Nanobody substitutions against a YCII-related domain-containing protein

The target is a YCII-related domain-containing protein from Actinomycetes.

Target sequence: MKYALVIFETDESRHRIRTDRVAHRAAYETWIGKIAAAGKLISGDALDTESASATTVRKTTEATPATVTYGPAHPGEETLGGWFVIDVADREEAVELAKGLGTLETIEIRPVLEGA

Starting nanobody, numbered sequentially along the chain: EVQLVESGGGLVQPGGSLTLSCAASGFTIIGATLAWYRQAPGKKRELVAGVTSDGEIAYMDSVKGRFTISRDNAKNSVYLQMNSLRAEDTAVYYCAALEISGHGSVSWYWGQGTLVTVSS

Predicted complex (target, then binder):
């Protein structure tokens, strides 16, 4: 089954990144490499988390024009930082893999819908 | 240009052995995760074996004890030793490399494949 591991930066995880960027990157590389070597990694992309890099389009009704604002859709403590798609047996395995990342990002785990 | 070139495939009897080789060019395999995948006709491509940059190895269950993955960073190559071959091992075998960018995005590179046929 495919799961998305959606990565969110927190105040604490950003502090760790600023303190030691090399160790942070190495933790991701080790973690991704193990998942890939087991044949469980499908894809992954990192996003630019600077607030100015985000643009949000909102639609409320068909009768009103879409609005465009600069900034994330959900401003707050956690910032969307990227994702990975994995192929594992079940949600329990996805949770155990997510726990294995040696950094402080919040990871939201969702099954990928099959079929269009 | 990144290239992965497989070799060593062929026809072999059940119980026989083959060694597959994959030579990389256009990048160094140091720091990469390397894998062998296979695809039998009408089936999905599946992992056979993988090895991380620091030497951790994973095998699919059906090949454990029969197949051995190894990497040679000096020759920029990855190998698959296949022993005790069975008819169900018949497939096209693909070499794959995972590159992880400095900011965490991933890219897969694939070879063109080498055919292994296990037949009486």
């Amino acid at each position: 089954m495919k799961y998305a591991l959606v990565i969110f930066e927190t105040d604490e995880s950003r502090h760790r990144i600023r303190t030691d960027r090399v160790a942070h990157r190495a933790a991701y590389e080790t973690w991704i490499g193990k998942i890939a070597a087991a044949g469980k990694l499908i894809s992954g992309d990192a996003l630019d988390t600077e607030s100015a890099s985000a643009t949000t389009v909102r639609k409320t009704t068909e009768a009103t024009p879409a609005t465009v604002t600069y900034g994330p859709a959900h401003p707050g403590e956690e910032t969307l930082g990227g994702w990975f798609v994995i192929d594992v047996a079940d949600r329990e395995e996805a949770v155990e893999l997510a726990k294995g990342l040696g950094t402080l990002e919040t990871i939201e785990i969702r099954p990928v819908l099959e079929g269009a | 240009e990144v290239q992965l070139v497989e070799s060593g495939g062929g026809l072999v009897q059940p119980g026989g052995s083959l060694t597959l080789s994959c030579a990389a060019s256009g990048f160094t395999i140091i720091g990469a995760t390397l894998a062998w995948y296979r695809q039998a006709p009408g089936k999905k491509r599946e992992l056979v074996a993988g090895v991380t940059s620091d030497g951790e190895i994973a095998y699919m269950d059906s090949v454990k004890g029969r197949f051995t993955i190894s990497r040679d960073n000096a020759k920029n190559s990855v190998y698959l030793q296949m022993n005790s071959l069975r008819a169900e091992d018949t497939a096209v075998y693909y070499c794959a490399a995972l590159e992880i960018s400095g900011h965490g995005s991933v890219s897969w590179y694939w070879g063109q494949g080498t055919l292994v046929t296990v037949s009486s």

All structures and effects described here are predicted by a model, and none has been checked by experiment.

1. What does L98T/I100D/G104A, in the binder's CDR3 loop, do? Result: Predicted affinity decreases sharply, and the mutant has no reliable binding pose. In the starting design, binder Leu98 packs against target Ala36 and Leu41, and binder Ile100 against target Glu29 and Ile32. Losing hydrophobic surface and placing an aspartate near a glutamate could both hurt, though the three substitutions cannot be separated.

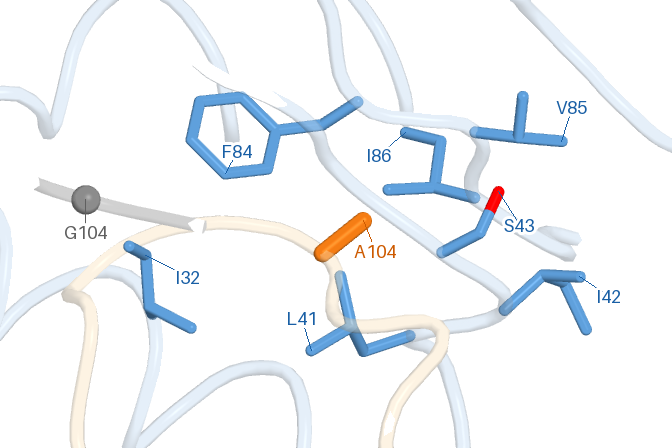
G104A overlaid on the starting pose, with the old side chain gray, the new one orange and target residues, including Ile32, Leu41 and Phe84, blue. Only one of the repeated predictions is pictured each time, with dashes for its possible hydrogen bonds; the discussion ignores those that don't recur across predictions.

2. How does S105L, also in CDR3, compare with the starting design? Result: It scores far below it. Binder Ser105 hydrogen-bonds to the backbone of target Ala46. A leucine side chain cannot make that bond, which may be why the mutant cannot be placed with confidence.

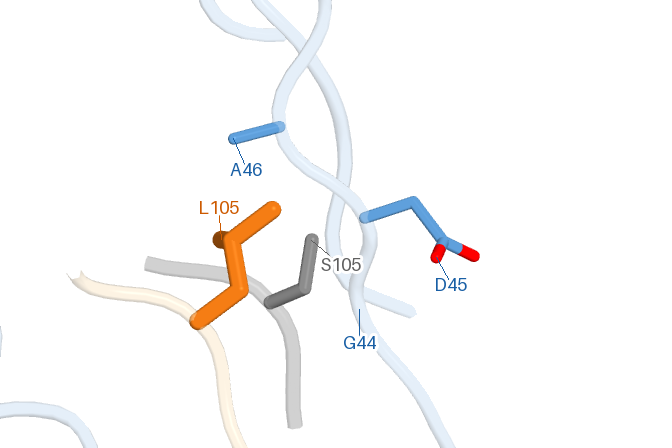
S105L overlaid on the starting pose, beside target Gly44, Asp45 and Ala46.

3. What follows from G31R/G102P/V106T, spanning CDR1 and CDR3? Result: Predicted affinity increases, and this mutant becomes the parent sequence. Binder Arg31 gains a salt bridge to target Glu29, despite the like charge of target Arg25 nearby. Binder Pro102 rests against that arginine, replacing the glycine's backbone hydrogen bond. Binder Thr106 gives up the valine's packing but keeps its backbone pairing with target Gly44 and adds a side-chain hydrogen bond there. Any of these substitutions may account for the gain.

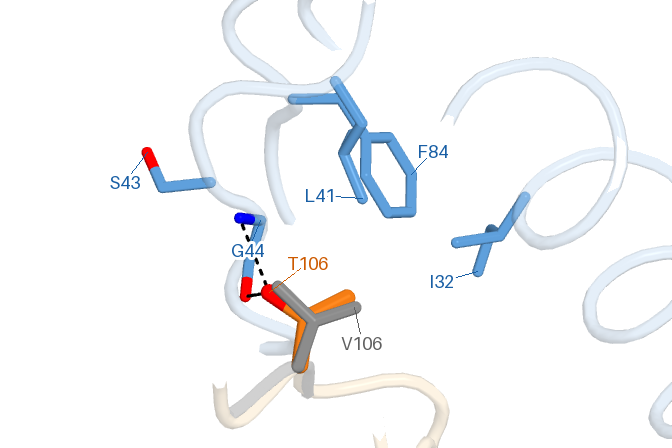
V106T among target Ile32, Leu41, Ser43, Gly44 and Phe84.

4. How does T33S/G104F/W108M fare? Result: It falls far below the parent sequence, with no dependable pose. In the parent, binder Thr33 lies against target Ala36 and Ala37, while binder Trp108 contacts target Ala36 and Leu41 and hydrogen-bonds to the Ile42 backbone. Shrinking both side chains plausibly weakens this patch; the phenylalanine's part is unknown.

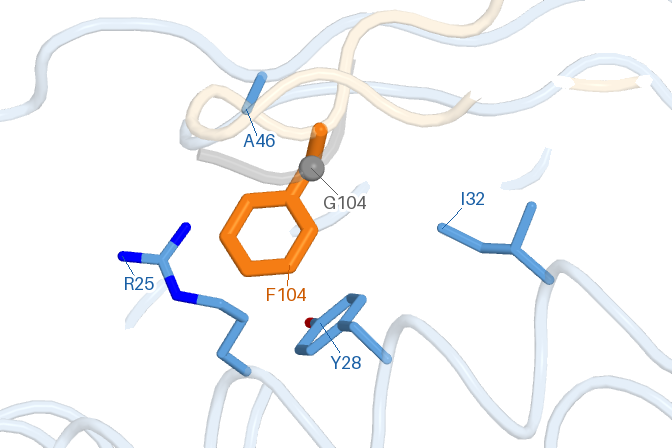
G104F with target Arg25, Tyr28, Ile32 and Ala46.

5. What happens when CDR2 carries G50I/V51I/E56Y? Result: Predicted affinity drops steeply, and no convincing complex emerges. Tyrosine cannot reproduce the salt bridge from binder Glu56 to target Lys34. Binder Gly50 and Val51 only graze target Ala37, so larger residues might crowd that helix or disturb the nanobody itself.

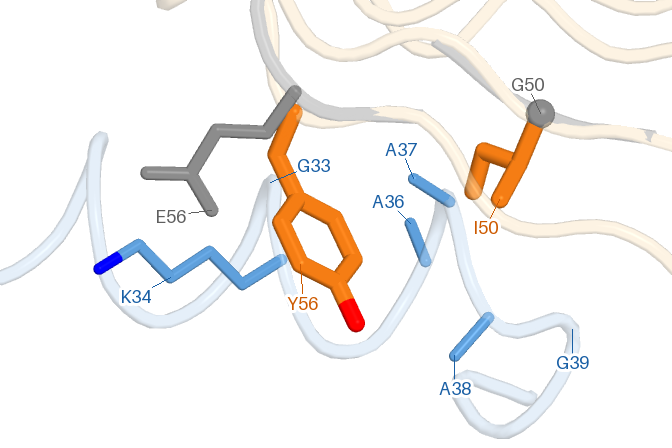
E56Y and G50I overlaid on the parent pose, near target Lys34, Ala37 and Ala38.

6. Does S107T in CDR3 make a difference? Result: The mutant scores above the parent sequence and replaces it. Neither serine nor threonine here makes lasting contact with the target. Packing on target Leu41 passes from binder Trp108 to binder Thr106, which suggests a shift in the loop, but the contacts do not clearly explain the gain.

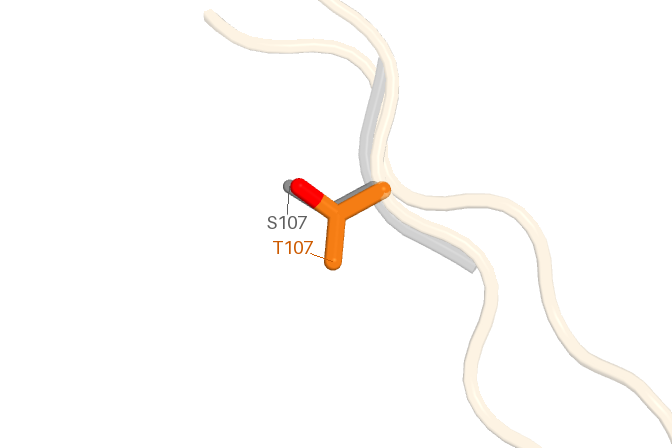
S107T, with no target residue close enough to be drawn.

7. What is the effect of shortening a CDR3 side chain with I100V? Result: Predicted affinity is essentially unchanged, and the parent sequence stays. Valine still reaches target Glu29 and Ile32, so the extra carbon of isoleucine appears dispensable.

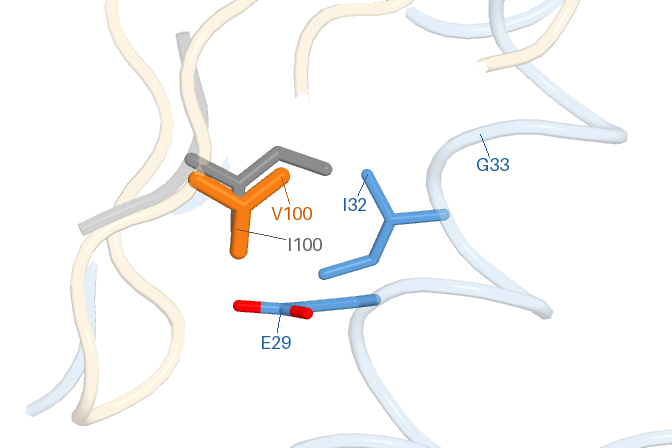
I100V beside target Glu29, Ile32 and Gly33.

8. What about a polar residue at the same position, I100T? Result: The mutant scores about level with the parent sequence, and binder Ile100 is retained. Threonine only brushes target Glu29 and Ile32, implying that close packing here matters little while the rest of the interface is intact.

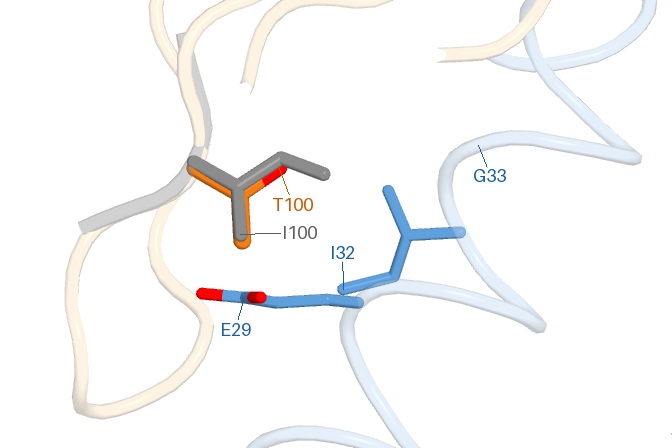
I100T beside target Glu29, Ile32 and Gly33.

9. How do the larger side chains of A58V/G104H/S105Y perform? Result: Predicted affinity decreases greatly. Binder Val58 gains packing on target Ala37 and Ala38, and binder His104 on target Arg25 and Tyr28, but binder Tyr105 loses the hydrogen bond to target Ala46. Given S105L, removal of the serine is a likely cause, although it is not isolated here.

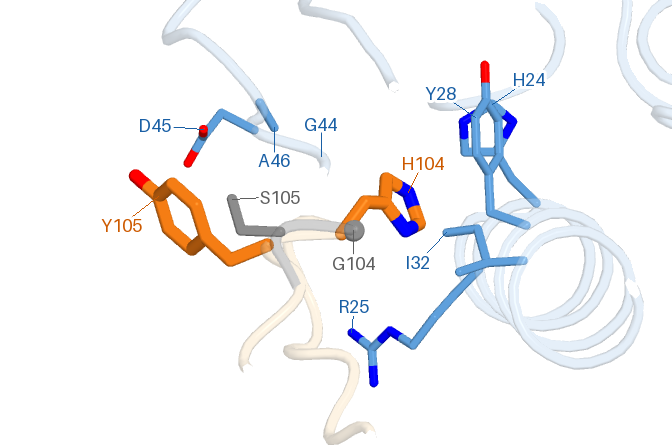
G104H and S105Y with target residues including Arg25, Tyr28, Asp45 and Ala46.

10. Where does T33K/E56D/G104Y, with a substitution in each CDR, land? Result: It scores far below the parent sequence. Binder Tyr104 reaches target His24, Arg25 and Tyr28, but binder Lys33 meets target Gly33 instead of Ala36 and Ala37. The salt bridges to target Glu29 and Lys34 also disappear, as does packing by binder Thr52. The losses along this helix may outweigh the new contacts.

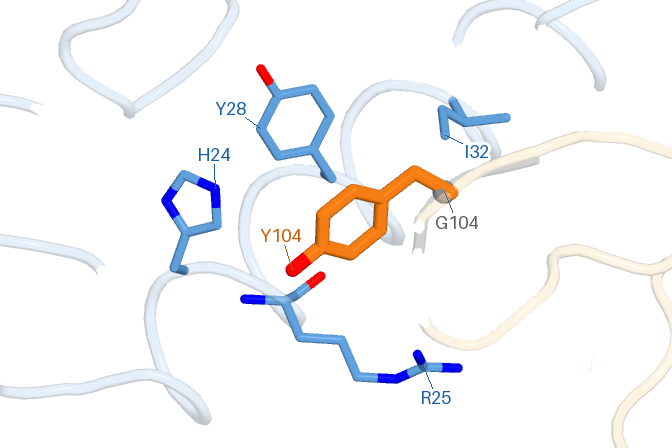
G104Y with target His24, Arg25, Tyr28 and Ile32.

11. What does removing a CDR2 charge with E56A do? Result: Predicted affinity holds about steady, and the parent sequence is kept. Binder Glu56 packs against target Lys34 and forms a salt bridge with it, whereas alanine makes no stable contact. The pair seems to add little, perhaps because the cost of shedding water offsets the attraction.

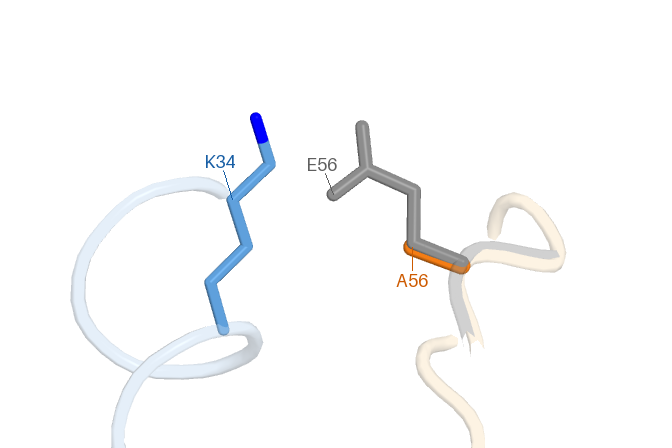
E56A opposite target Lys34.

12. How does E56D/L98N/I100T compare? Result: There is a large decrease in predicted affinity. Binder Asp56 keeps the salt bridge to target Lys34, and binder Thr100 still meets target Glu29 and Ile32. Binder Asn98, however, touches target Ala36 in place of Leu41. Since E56A and I100T are each tolerated alone, losing the hydrophobic leucine is the leading suspect, though a combined effect is possible.

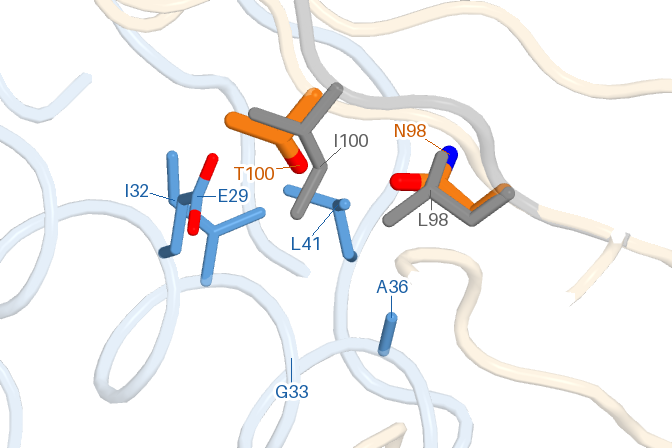
I100T and L98N with target Glu29, Ile32, Gly33, Ala36 and Leu41.

13. What comes of exchanging positive residues in CDR1 with R31K? Result: The mutant roughly matches the parent sequence and is not carried forward. Lysine does not maintain the salt bridge from binder Arg31 to target Glu29, so this charge pair also looks nonessential.

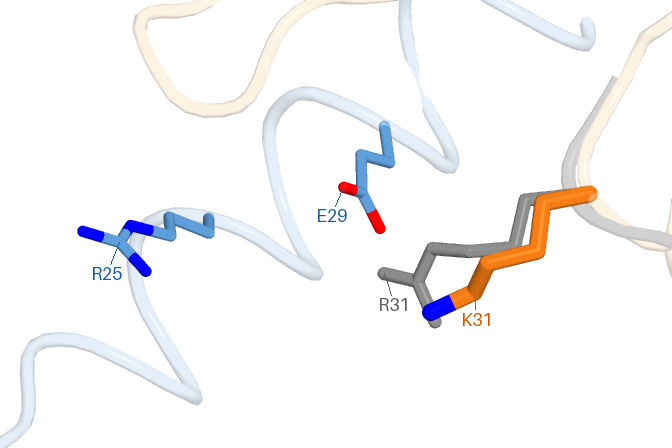
R31K near target Arg25 and Glu29.

14. How does T106S, which removes a methyl group in CDR3, fare? Result: It scores far below the parent sequence. Serine preserves the hydrogen bonding to target Gly44 but no longer packs against target Leu41. The methyl group probably fills space there, or the branched side chain helps hold the extended backbone shape suited to pairing with a target strand.

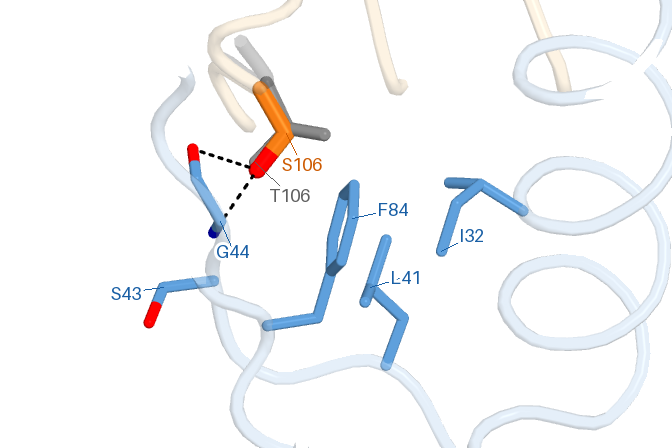
T106S among target Ile32, Leu41, Ser43, Gly44 and Phe84.

15. What does the aromatic exchange W108F do in CDR3? Result: Predicted affinity decreases markedly. Binder Trp108 lies against target Ala36 and hydrogen-bonds to the backbone of target Ile42; phenylalanine does neither, touching target Leu41 instead. The site seems to favor the larger indole ring and its NH donor.

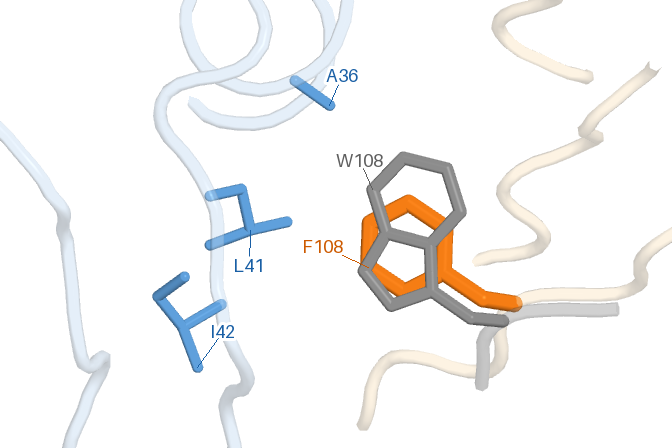
W108F beside target Ala36, Leu41 and Ile42.

16. What is the outcome of T33E/G104A/T106N? Result: The mutant ranks far below the parent sequence and lacks a trustworthy pose. Binder Glu33 would bring a charge to target Ala36 and Ala37, and binder Asn106, like serine, lacks the threonine methyl group. Either could be costly, and a role for the alanine cannot be excluded.

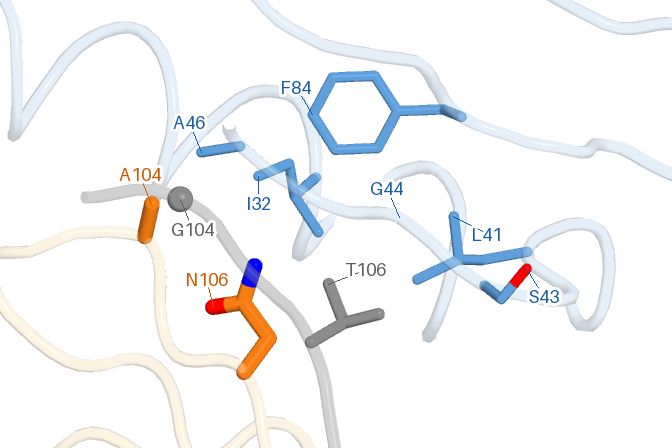
T106N and G104A overlaid on the parent pose, near target Ile32, Leu41, Gly44 and Ala46.

17. What happens when S105K adds a positive charge to CDR3? Result: Predicted affinity falls sharply. Lysine only skims target Gly44, Asp45 and Ala46, forming no salt bridge with the aspartate. The hydrogen bond to target Ala46 is lost, along with the one from binder Trp108 to target Ile42, suggesting that the disturbance spreads along the loop.

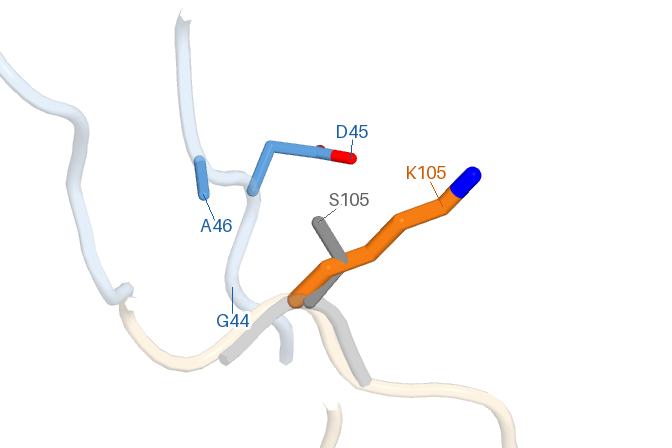
S105K beside target Gly44, Asp45 and Ala46.

18. How does an aromatic ring at that position, S105F, compare? Result: It scores far below the parent sequence. The ring packs against target Asp45, but the bond to target Ala46 is gone. Binder Thr106 loses its contact with target Leu41 and its backbone pairing with target Gly44, and binder Trp108 its bond to target Ile42. The small serine apparently helps seat this whole stretch.

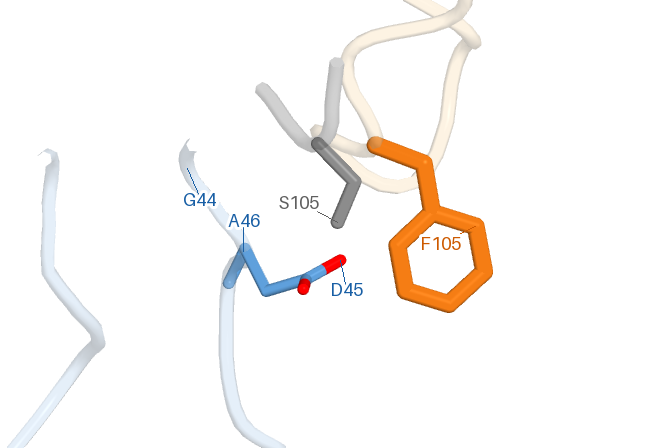
S105F beside target Gly44, Asp45 and Ala46.

19. What does G104L do on its own in CDR3? Result: Predicted affinity increases, and the mutant becomes the parent sequence. Binder Gly104 makes only glancing contacts, whereas leucine packs against target Tyr28, plausibly burying more nonpolar surface. Binder Thr106 also gains packing on target Gly44. Alanine, phenylalanine, histidine and tyrosine appear at position 104 only alongside other substitutions, so their own effects remain unknown.

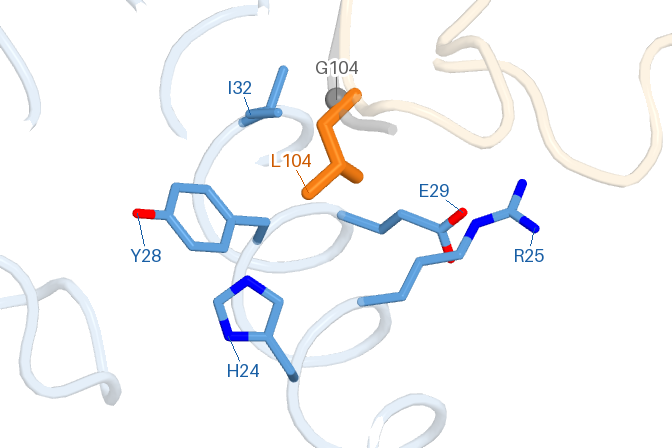
G104L with target His24, Arg25, Tyr28, Glu29 and Ile32.

The best design carries G31R/G102P/G104L/V106T/S107T. Its predicted affinity is far above that of the starting nanobody, and its interface is modelled with confidence.

Final sequence: EVQLVESGGGLVQPGGSLTLSCAASGFTIIRATLAWYRQAPGKKRELVAGVTSDGEIAYMDSVKGRFTISRDNAKNSVYLQMNSLRAEDTAVYYCAALEISPHLSTTWYWGQGTLVTVSS

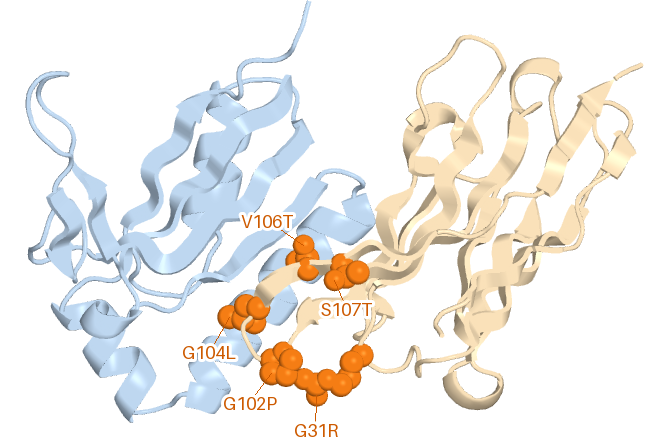
The whole final complex, with the target pale blue, the binder pale orange and the side chains that differ from the start as orange spheres.

The predictions favor a binder whose CDR3 hydrogen-bonds to the target backbone from Leu41 to Ala46 while packing against nearby side chains. Three binder positions stand out. Position 105 favors a small serine that bonds to target Ala46. Position 106 favors threonine, which both bonds to target Gly44 and packs against target Leu41. Position 108 favors tryptophan, which covers target Ala36 and bonds to the backbone around target Ile42. Leucine at binder position 104 adds useful packing on target Tyr28, and threonine at 107 helps without steady target contact.

With less certainty, since they change only in combinations, the predictions support keeping binder Thr33 and Leu98 against the nonpolar patch of target Ala36, Ala37 and Leu41. Binder positions 31, 56 and 100 are more forgiving: either salt bridge can be lost alone, and position 100 accepts valine or threonine. The substitutions to avoid are bulky residues at 105, serine at 106 and phenylalanine at 108, the last two being conservative changes that nonetheless cost much predicted affinity.